Interviewer: The target is the mRNA interferase RelE/StbE from Halolactibacillus: MYDITFTRHSEKYFKKLKEKPLKKMYKLTLEKIQFNPYSGQQKRGDLSKVYSFDMRYQGVNYEIAYLIIEHPQSKIVVILAGTRENFYEQLKRLI

The starting binder is a nanobody: QVQLVESGGGLVQAGGSLRLSCAVSGRTLSDFKMGWFRQAPGKEREFVAGIMTLLDLTYVADSAKGRFTISRDNAKNSVYLQMDSLKPEDTALYYCAAKDASNRYGNSVRGGYDYWGQGTQVTVSS

Folding the sequences together gives this model.
């Protein structure tokens, strides 16, 4: 099980969530990432260090983007979460 | 003034259960990541379990995985450690700890903690 951490941007996003079923979906997905972060999809090109998990909730696609750090201690850094509409634009700004 | 007070420790036979409580005063529990640590005589203090403010994500140390469960109750401003299938090696002074999540981002449940309780003794007999 990997230790999980959040950037300021991702922390703020999760703090503002109010809809309980959406929060539950995010929680379950983050638990999967903690168990095996390499089961996510590796991004391509300039973002190849980034992994993501896609989720679907009420007909809308959501995504969690994170980094896997193995040294000196294994951990996950969640960098962005949200709907796909703005996702890649936001991710490029954070990287 | 943030204060943490542990309770629920005691003497229990191996295979038994205990529920530790940590009452938080001075601030709202929802502002903190919370953790449980333990220290046996002659050993270093070790992380046992933690719970984040974000989505109530939890992490349990390998020595306690499958046996211990951390939870929080914001209405009672309290954090709990449910300890099942207790072993003699679980004998220790158990501490509750807190870190102000609103002042830090990128934190893990294993990270540093700013506030500490006085501890509650758990003794597991064979």
């Amino acid at each position: 099980m990997y230790d999980i951490t959040f950037t300021r941007h991702s922390e703020k996003y999760f703090k503002k969530l109010k809809e309980k079923p959406l929060k539950k979906m995010y929680k379950l997905t983050l638990e999967k990432i903690q168990f095996n972060p390499y089961s996510g999809q590796q991004k391509r090109g300039d973002l190849s260090k980034v992994y993501s998990f896609d989720m679907r909730y009420q007909g809308v696609n959501y995504e969690i983007a994170y980094l896997i750090i193995e040294h000196p201690q294994s951990k996950i850094v969640v960098i962005l979460a949200g709907t796909r509409e703005n996702f890649y634009e936001q991710l490029k700004r954070l990287i | 003034q943030v204060q943490l007070v542990e309770s629920g420790g005691g003497l229990v036979q191996a295979g038994g259960s205990l529920r530790l409580s940590c009452a938080v005063s001075g601030r709202t529990l929802s502002d903190f990541k919370m953790g449980w640590f333990r220290q046996a005589p002659g050993k270093e203090r070790e992380f046992v379990a933690g719970i984040m403010t974000l989505l109530d994500l939890t992490y349990v140390a390998d020595s306690a995985k499958g046996r211990f469960t951390i939870s929080r109750d914001n209405a009672k401003n309290s954090v709990y450690l449910q300890m099942d299938s207790l072993k003699p090696e679980d004998t220790a002074l158990y501490y509750c700890a807190a870190k102000d999540a609103s002042n830090r981002y990128g934190n893990s449940v294993r990270g540093g903690y700013d506030y500490w309780g006085q501890g509650t003794q758990v003794t597991v007999s064979s």

Designer: Every structure and binding effect here is computed, not measured.

Interviewer: Should V109F go into affinity maturation?

Designer: Yes; predicted binding rises sharply, making this the running best. In CDR3, valine only grazes target Asp3. Phenylalanine rests against target Asp3 and Ile4 and forms a backbone hydrogen bond with Asp3, which may anchor the loop.

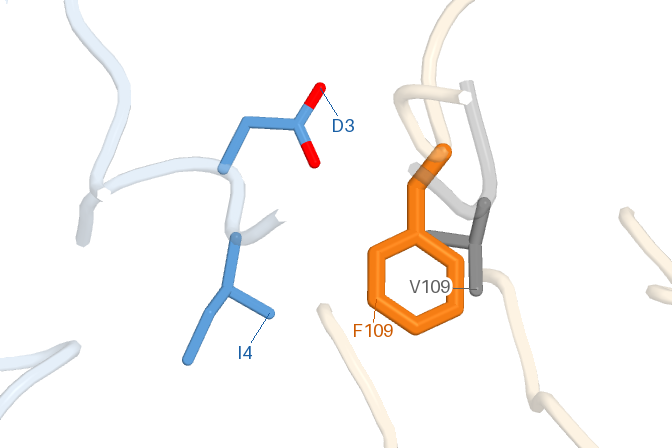
V109F beside target Asp3 and Ile4, with the old side chain gray, the new one orange and target residues blue. These views use one predicted model apiece and draw its polar contacts as dashes; the text goes by what most predictions agree on, which may be fewer bonds.

Interviewer: Do L55Y, L57Q and N107L together favour binding or disfavour it?

Designer: They strongly disfavour it in the prediction, leaving no reliable placement. The CDR2 leucines had covered target Phe6, Phe14, Lys23, Lys27 and Leu30. More polar replacements may suit that greasy surface poorly, though no change is isolated.

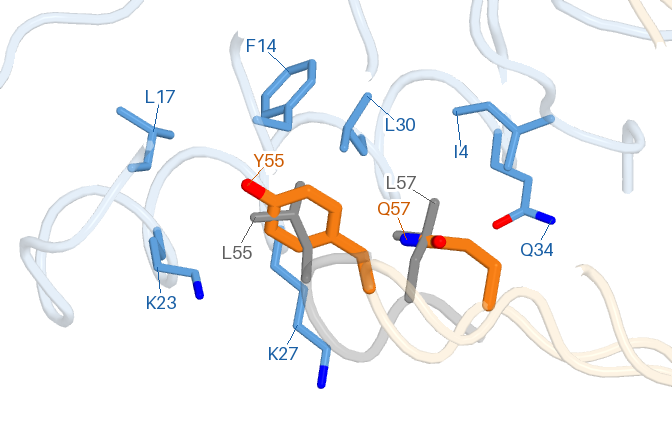
L55Y and L57Q near target Phe14, Lys23, Lys27 and Leu30.

Interviewer: Consider L57I. Does it raise, lower or preserve binding?

Designer: It lowers predicted binding. Isoleucine keeps target Leu30 but trades Phe6 for Lys27. Binder Leu54 also leaves target Phe6, although binder Leu55 reaches it, so branching seems to rearrange the packing.

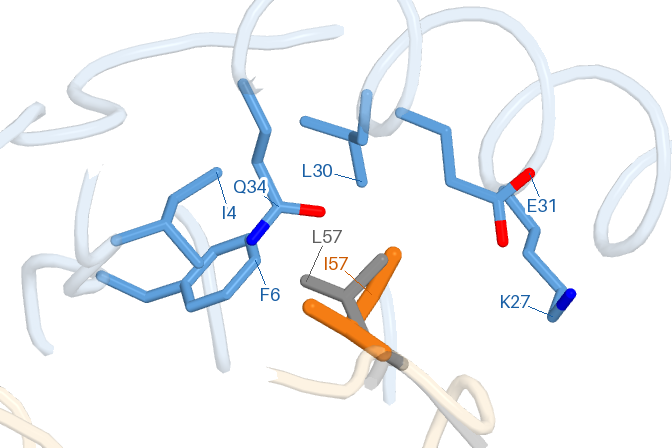
L57I among target Phe6, Lys27 and Leu30.

Interviewer: Is the F109H mutant a stronger binder?

Designer: No, it is predicted to be much weaker. Histidine loses the hold on target Asp3 and Ile4, and the nanobody shifts. A new salt bridge between binder Lys33 and target Asp3 apparently cannot compensate.

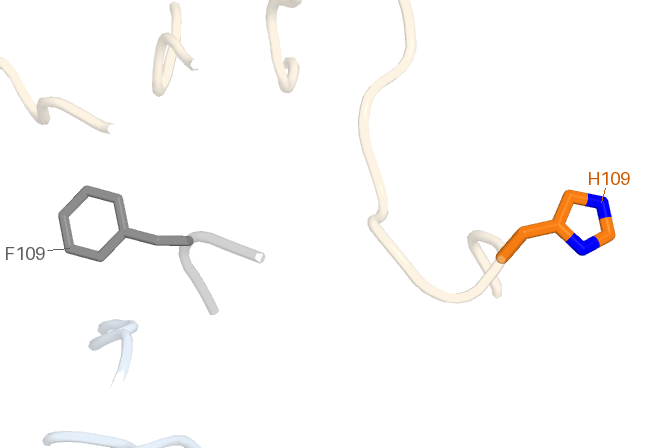
F109H, with the old binder laid onto the new pose.

Interviewer: How does R104T affect the favourability of binding?

Designer: It is essentially unaffected in the model. This CDR3 arginine has no lasting partner, while threonine meets target Arg8. Binder Phe109 loses its packing against target Asp3, perhaps offsetting the gain. Arg104 stays.

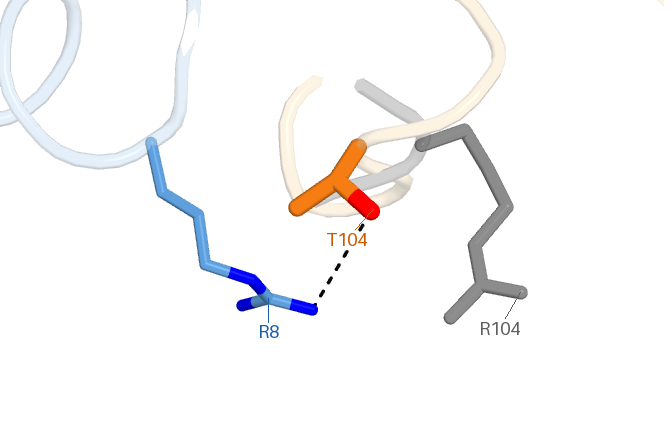
R104T beside target Arg8.

Interviewer: Is L57S with N107Y and F109H an upgrade?

Designer: No, a large predicted downgrade, without a credible docking arrangement. Serine removes the leucine covering target Phe6 and Leu30, and F109H is already costly alone. The effect of N107Y cannot be separated.

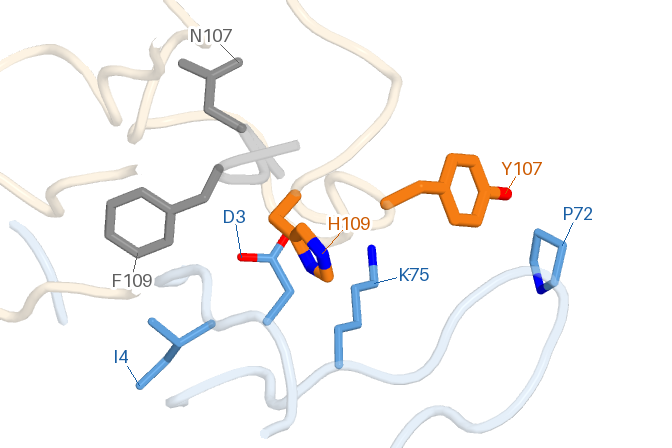
F109H and N107Y near target Asp3, Ile4 and Lys75.

Interviewer: Should F109R go into affinity maturation?

Designer: No; it is expected to undermine binding severely. Arginine might seem a partner for target Asp3, but the nanobody moves and it merely brushes target Gln73, giving up phenylalanine's packing and backbone bond.

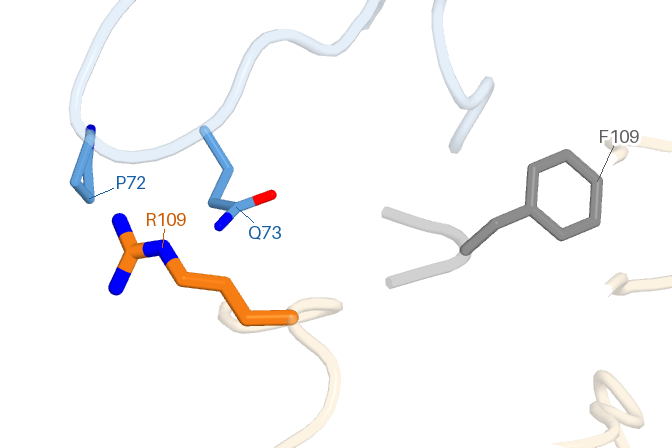
F109R near target Pro72 and Gln73, with the old binder laid onto the new pose.

Interviewer: Does S108G favour binding or disfavour it?

Designer: It favours predicted binding and joins V109F in the running best. CDR3 gives up a hydrogen bond to target Asp3, but binder Asp56 gains a salt bridge to target Lys27, and binder Leu54 a backbone bond to target Lys23. Glycine's flexibility may let CDR2 settle better.

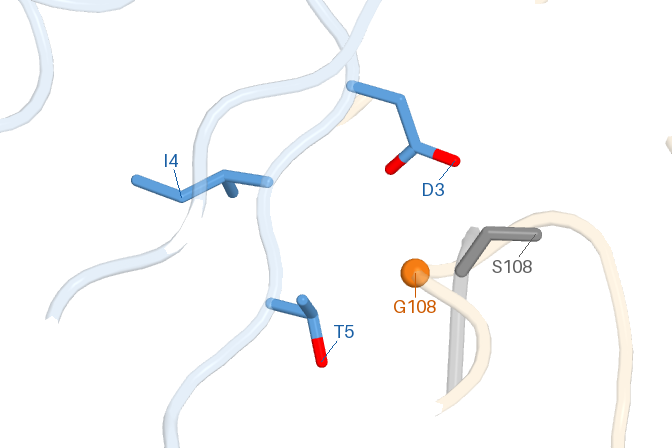
S108G beside target Asp3, Ile4 and Thr5.

Interviewer: Consider K33Y, L57I and N107L together. Do they raise, lower or preserve binding?

Designer: They raise modelled binding, and all enter the running best. In CDR1, tyrosine replaces a salt bridge to target Glu11 with a hydrogen bond and packing. Binder Ile57 lies against target Lys27 and Leu30, Leu107 skims target Asp3, and binder Ser102 gains a bond to target Phe6's backbone. L57I alone hurt earlier, so context seems to matter.

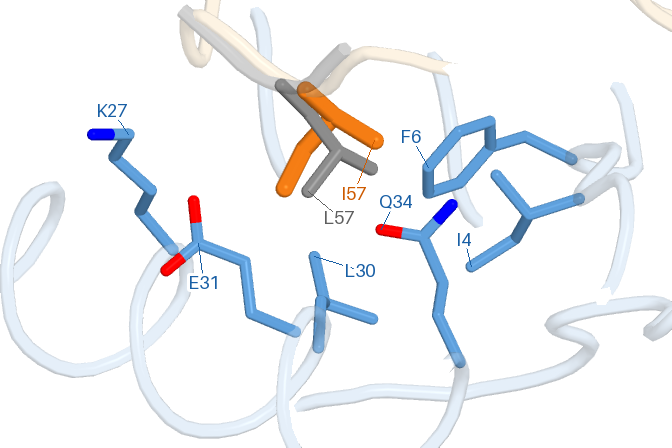
L57I near target Phe6, Lys27, Leu30 and Gln34.

Interviewer: Is the mutant with Y33H, M52L and I57L stronger?

Designer: No, it is computed to be far weaker. Both leucines contact target Phe6, but histidine lets go of target Glu11, and binder Asp56 loses its salt bridge. Those losses may outweigh the hydrophobic packing.

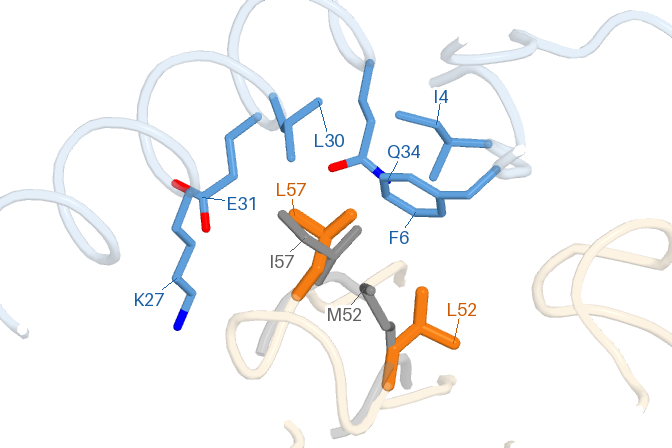
I57L and M52L near target Ile4, Phe6 and Leu30.

Interviewer: How does F109T affect the favourability of binding?

Designer: Predicted binding holds about level, and Phe109 stays. Threonine scarcely reaches target Asp3, but binder Leu107 and Tyr105 gain backbone bonds to target Asp3 and Thr5, respectively. The loop seems able to compensate here.

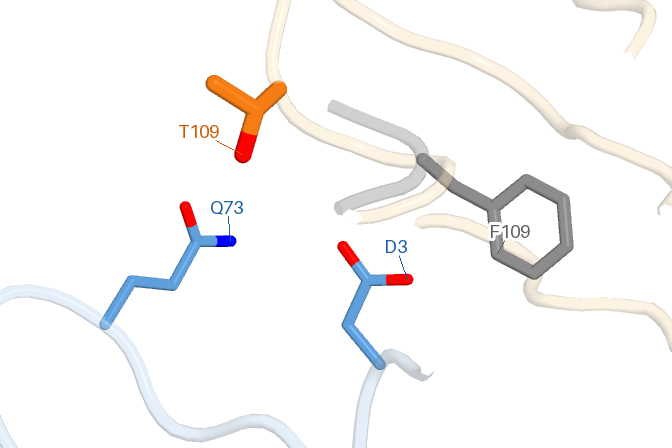
F109T near target Asp3 and Gln73, with the old binder laid onto the new pose.

Interviewer: Is L54F with N103T and G108E an upgrade?

Designer: No, a steep downgrade in the model. Phenylalanine touches more of the target, but threonine loses target Thr5 and the nanobody shifts. Glutamate pairs with target Lys75 while approaching target Asp3, where like charges may repel.

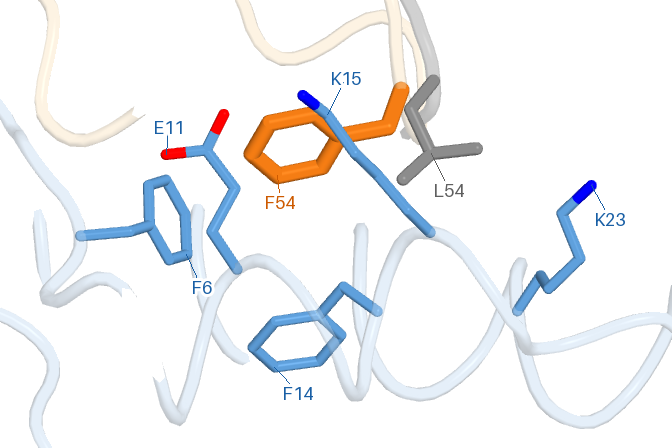
L54F among target Phe6, Glu11, Phe14 and Lys15.

Interviewer: Should M52V, L54E and I57Q go into affinity maturation?

Designer: No; predicted binding drops heavily, with no dependable pose. The original CDR2 residues cover target Phe6, Phe14 and Leu30. Shortening one and making the others charged or polar probably spoils that hydrophobic fit.

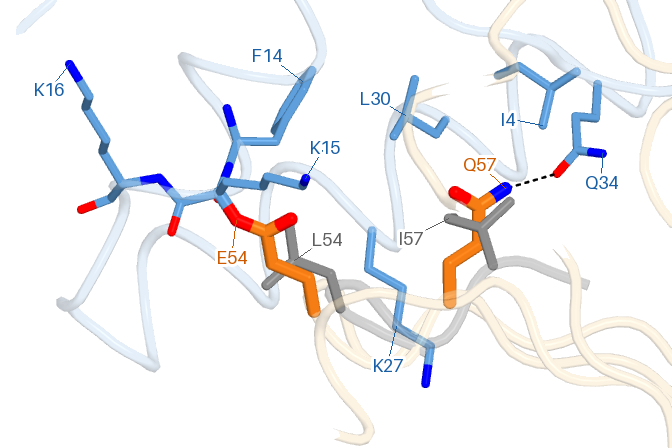
I57Q and L54E near target Phe14, Lys15, Lys27 and Leu30.

Interviewer: Do M52L, F109V and R110L favour binding or disfavour it?

Designer: They are predicted to disfavour it greatly. Both leucines find packing partners, and valine keeps the backbone bond to target Asp3. However, phenylalanine's packing disappears and binder Tyr33 leaves target Glu11. No single change can take the blame.

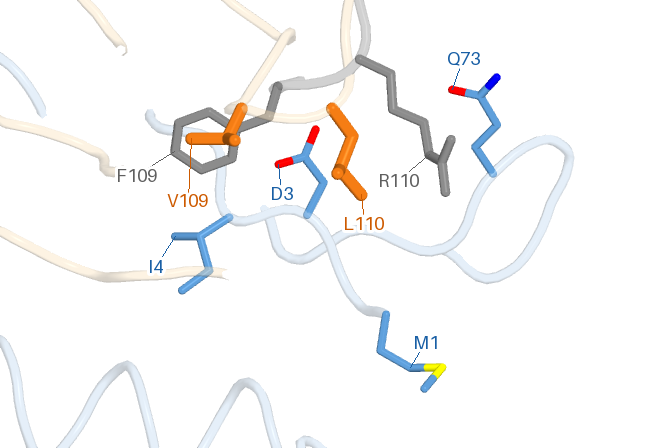
R110L and F109V beside target Asp3, Ile4 and Gln73.

Interviewer: Consider Y59R. What happens to binding?

Designer: It falls sharply in the prediction, and the complex becomes uncertain. This CDR2 tyrosine lies against target Tyr2 and Asp3. Its flat ring probably offers a fit that flexible, charged arginine cannot.

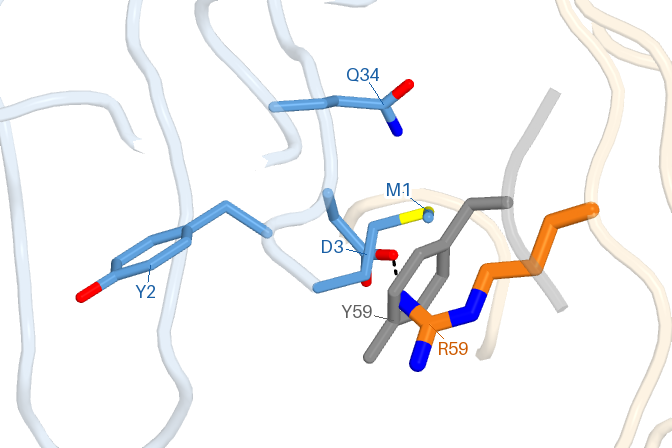
Y59R near target Met1, Tyr2 and Asp3.

Interviewer: Is the F109K mutant stronger?

Designer: No, it is modelled as much weaker, with no trustworthy placement to replace phenylalanine's hold on target Asp3 and Ile4. As with arginine, positive charge here brings no apparent benefit despite the nearby acid.

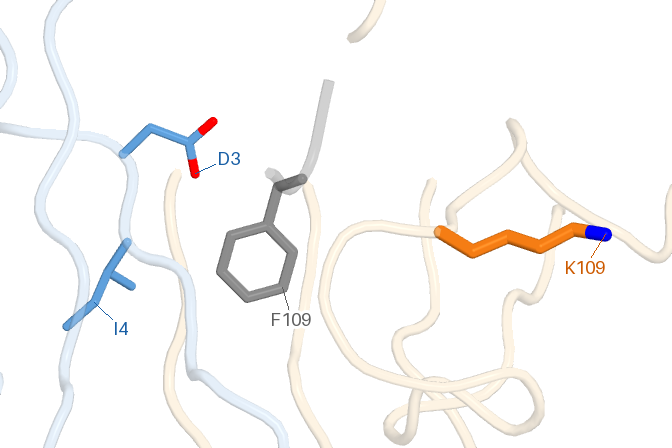
F109K near target Asp3 and Ile4, with the mutant laid onto the earlier pose.

Interviewer: How does L54Y affect the favourability of binding?

Designer: It goes down in the prediction. Tyrosine keeps target Phe14 and Lys15 and adds hydrogen bonds to target Glu11 and Lys23. But binder Tyr33 loses its packing and binder Asp56 its salt bridge, suggesting the larger ring unsettles its neighbours.

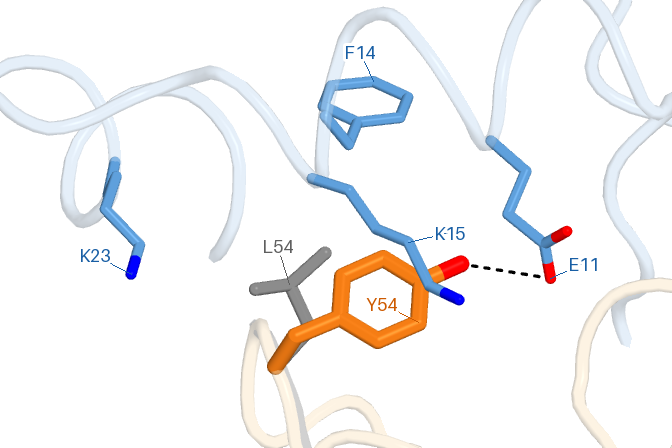
L54Y among target Glu11, Phe14, Lys15 and Lys23.

Interviewer: Is N103V an upgrade?

Designer: No, a predicted downgrade. Valine loses asparagine's contact with target Thr5, and neighbouring binder Ser102 loses its bond to target Phe6's backbone. Binder Tyr105 gains contacts, but the rearranged CDR3 seems to fit less well.

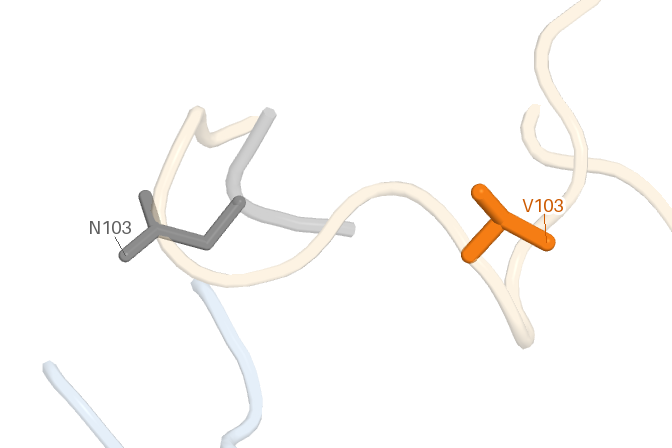
N103V, with the old binder laid onto the new pose.

Interviewer: Should G108S, F109V and D114A go into affinity maturation?

Designer: No; they are expected to weaken binding greatly. Serine bonds to target Asp3 and Gln73, but valine misses target Ile4, and binder Tyr33 leaves target Glu11. Binder position 114 has no stable contact either way. Reversing two earlier gains is the likeliest cause.

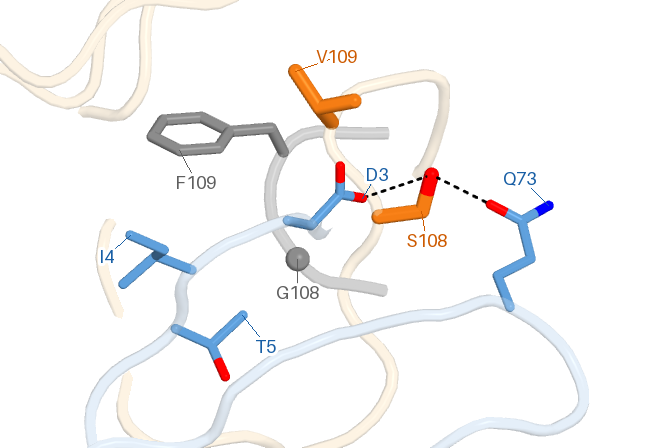
G108S and F109V near target Asp3, Ile4 and Gln73.

Interviewer: Which design is best overall?

Designer: The one carrying K33Y, L57I, N107L, S108G and V109F. It has a confidently modelled interface and far better predicted binding than the start: QVQLVESGGGLVQAGGSLRLSCAVSGRTLSDFYMGWFRQAPGKEREFVAGIMTLLDITYVADSAKGRFTISRDNAKNSVYLQMDSLKPEDTALYYCAAKDASNRYGLGFRGGYDYWGQGTQVTVSS

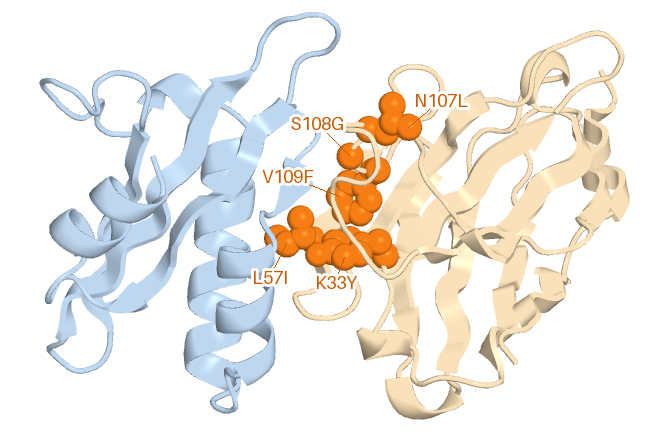
The final complex, with the target pale blue, the binder pale orange and side chains that differ from the start as orange spheres.

Interviewer: What does this target want from a binder?

Designer: The predictions favour a hydrophobic CDR2, with Met52, Leu54, Leu55 and Ile57 covering target Phe6, Phe14 and Leu30. Around that patch, they favour acidic Asp56 opposite target Lys27, Tyr33 against target Glu11, and aromatic Tyr59 against target Tyr2 and Asp3.

In CDR3, they favour small, polar Ser102 and Asn103 along target Phe6 and Thr5, glycine at 108, and phenylalanine at 109 against target Asp3 and Ile4, though threonine is tolerated there.

They argue against histidine, lysine or arginine at binder position 109, arginine at 59, tyrosine at 54, and combinations that make the CDR2 patch polar. An added hydrogen bond or salt bridge often fails to improve predicted binding when established contacts are lost.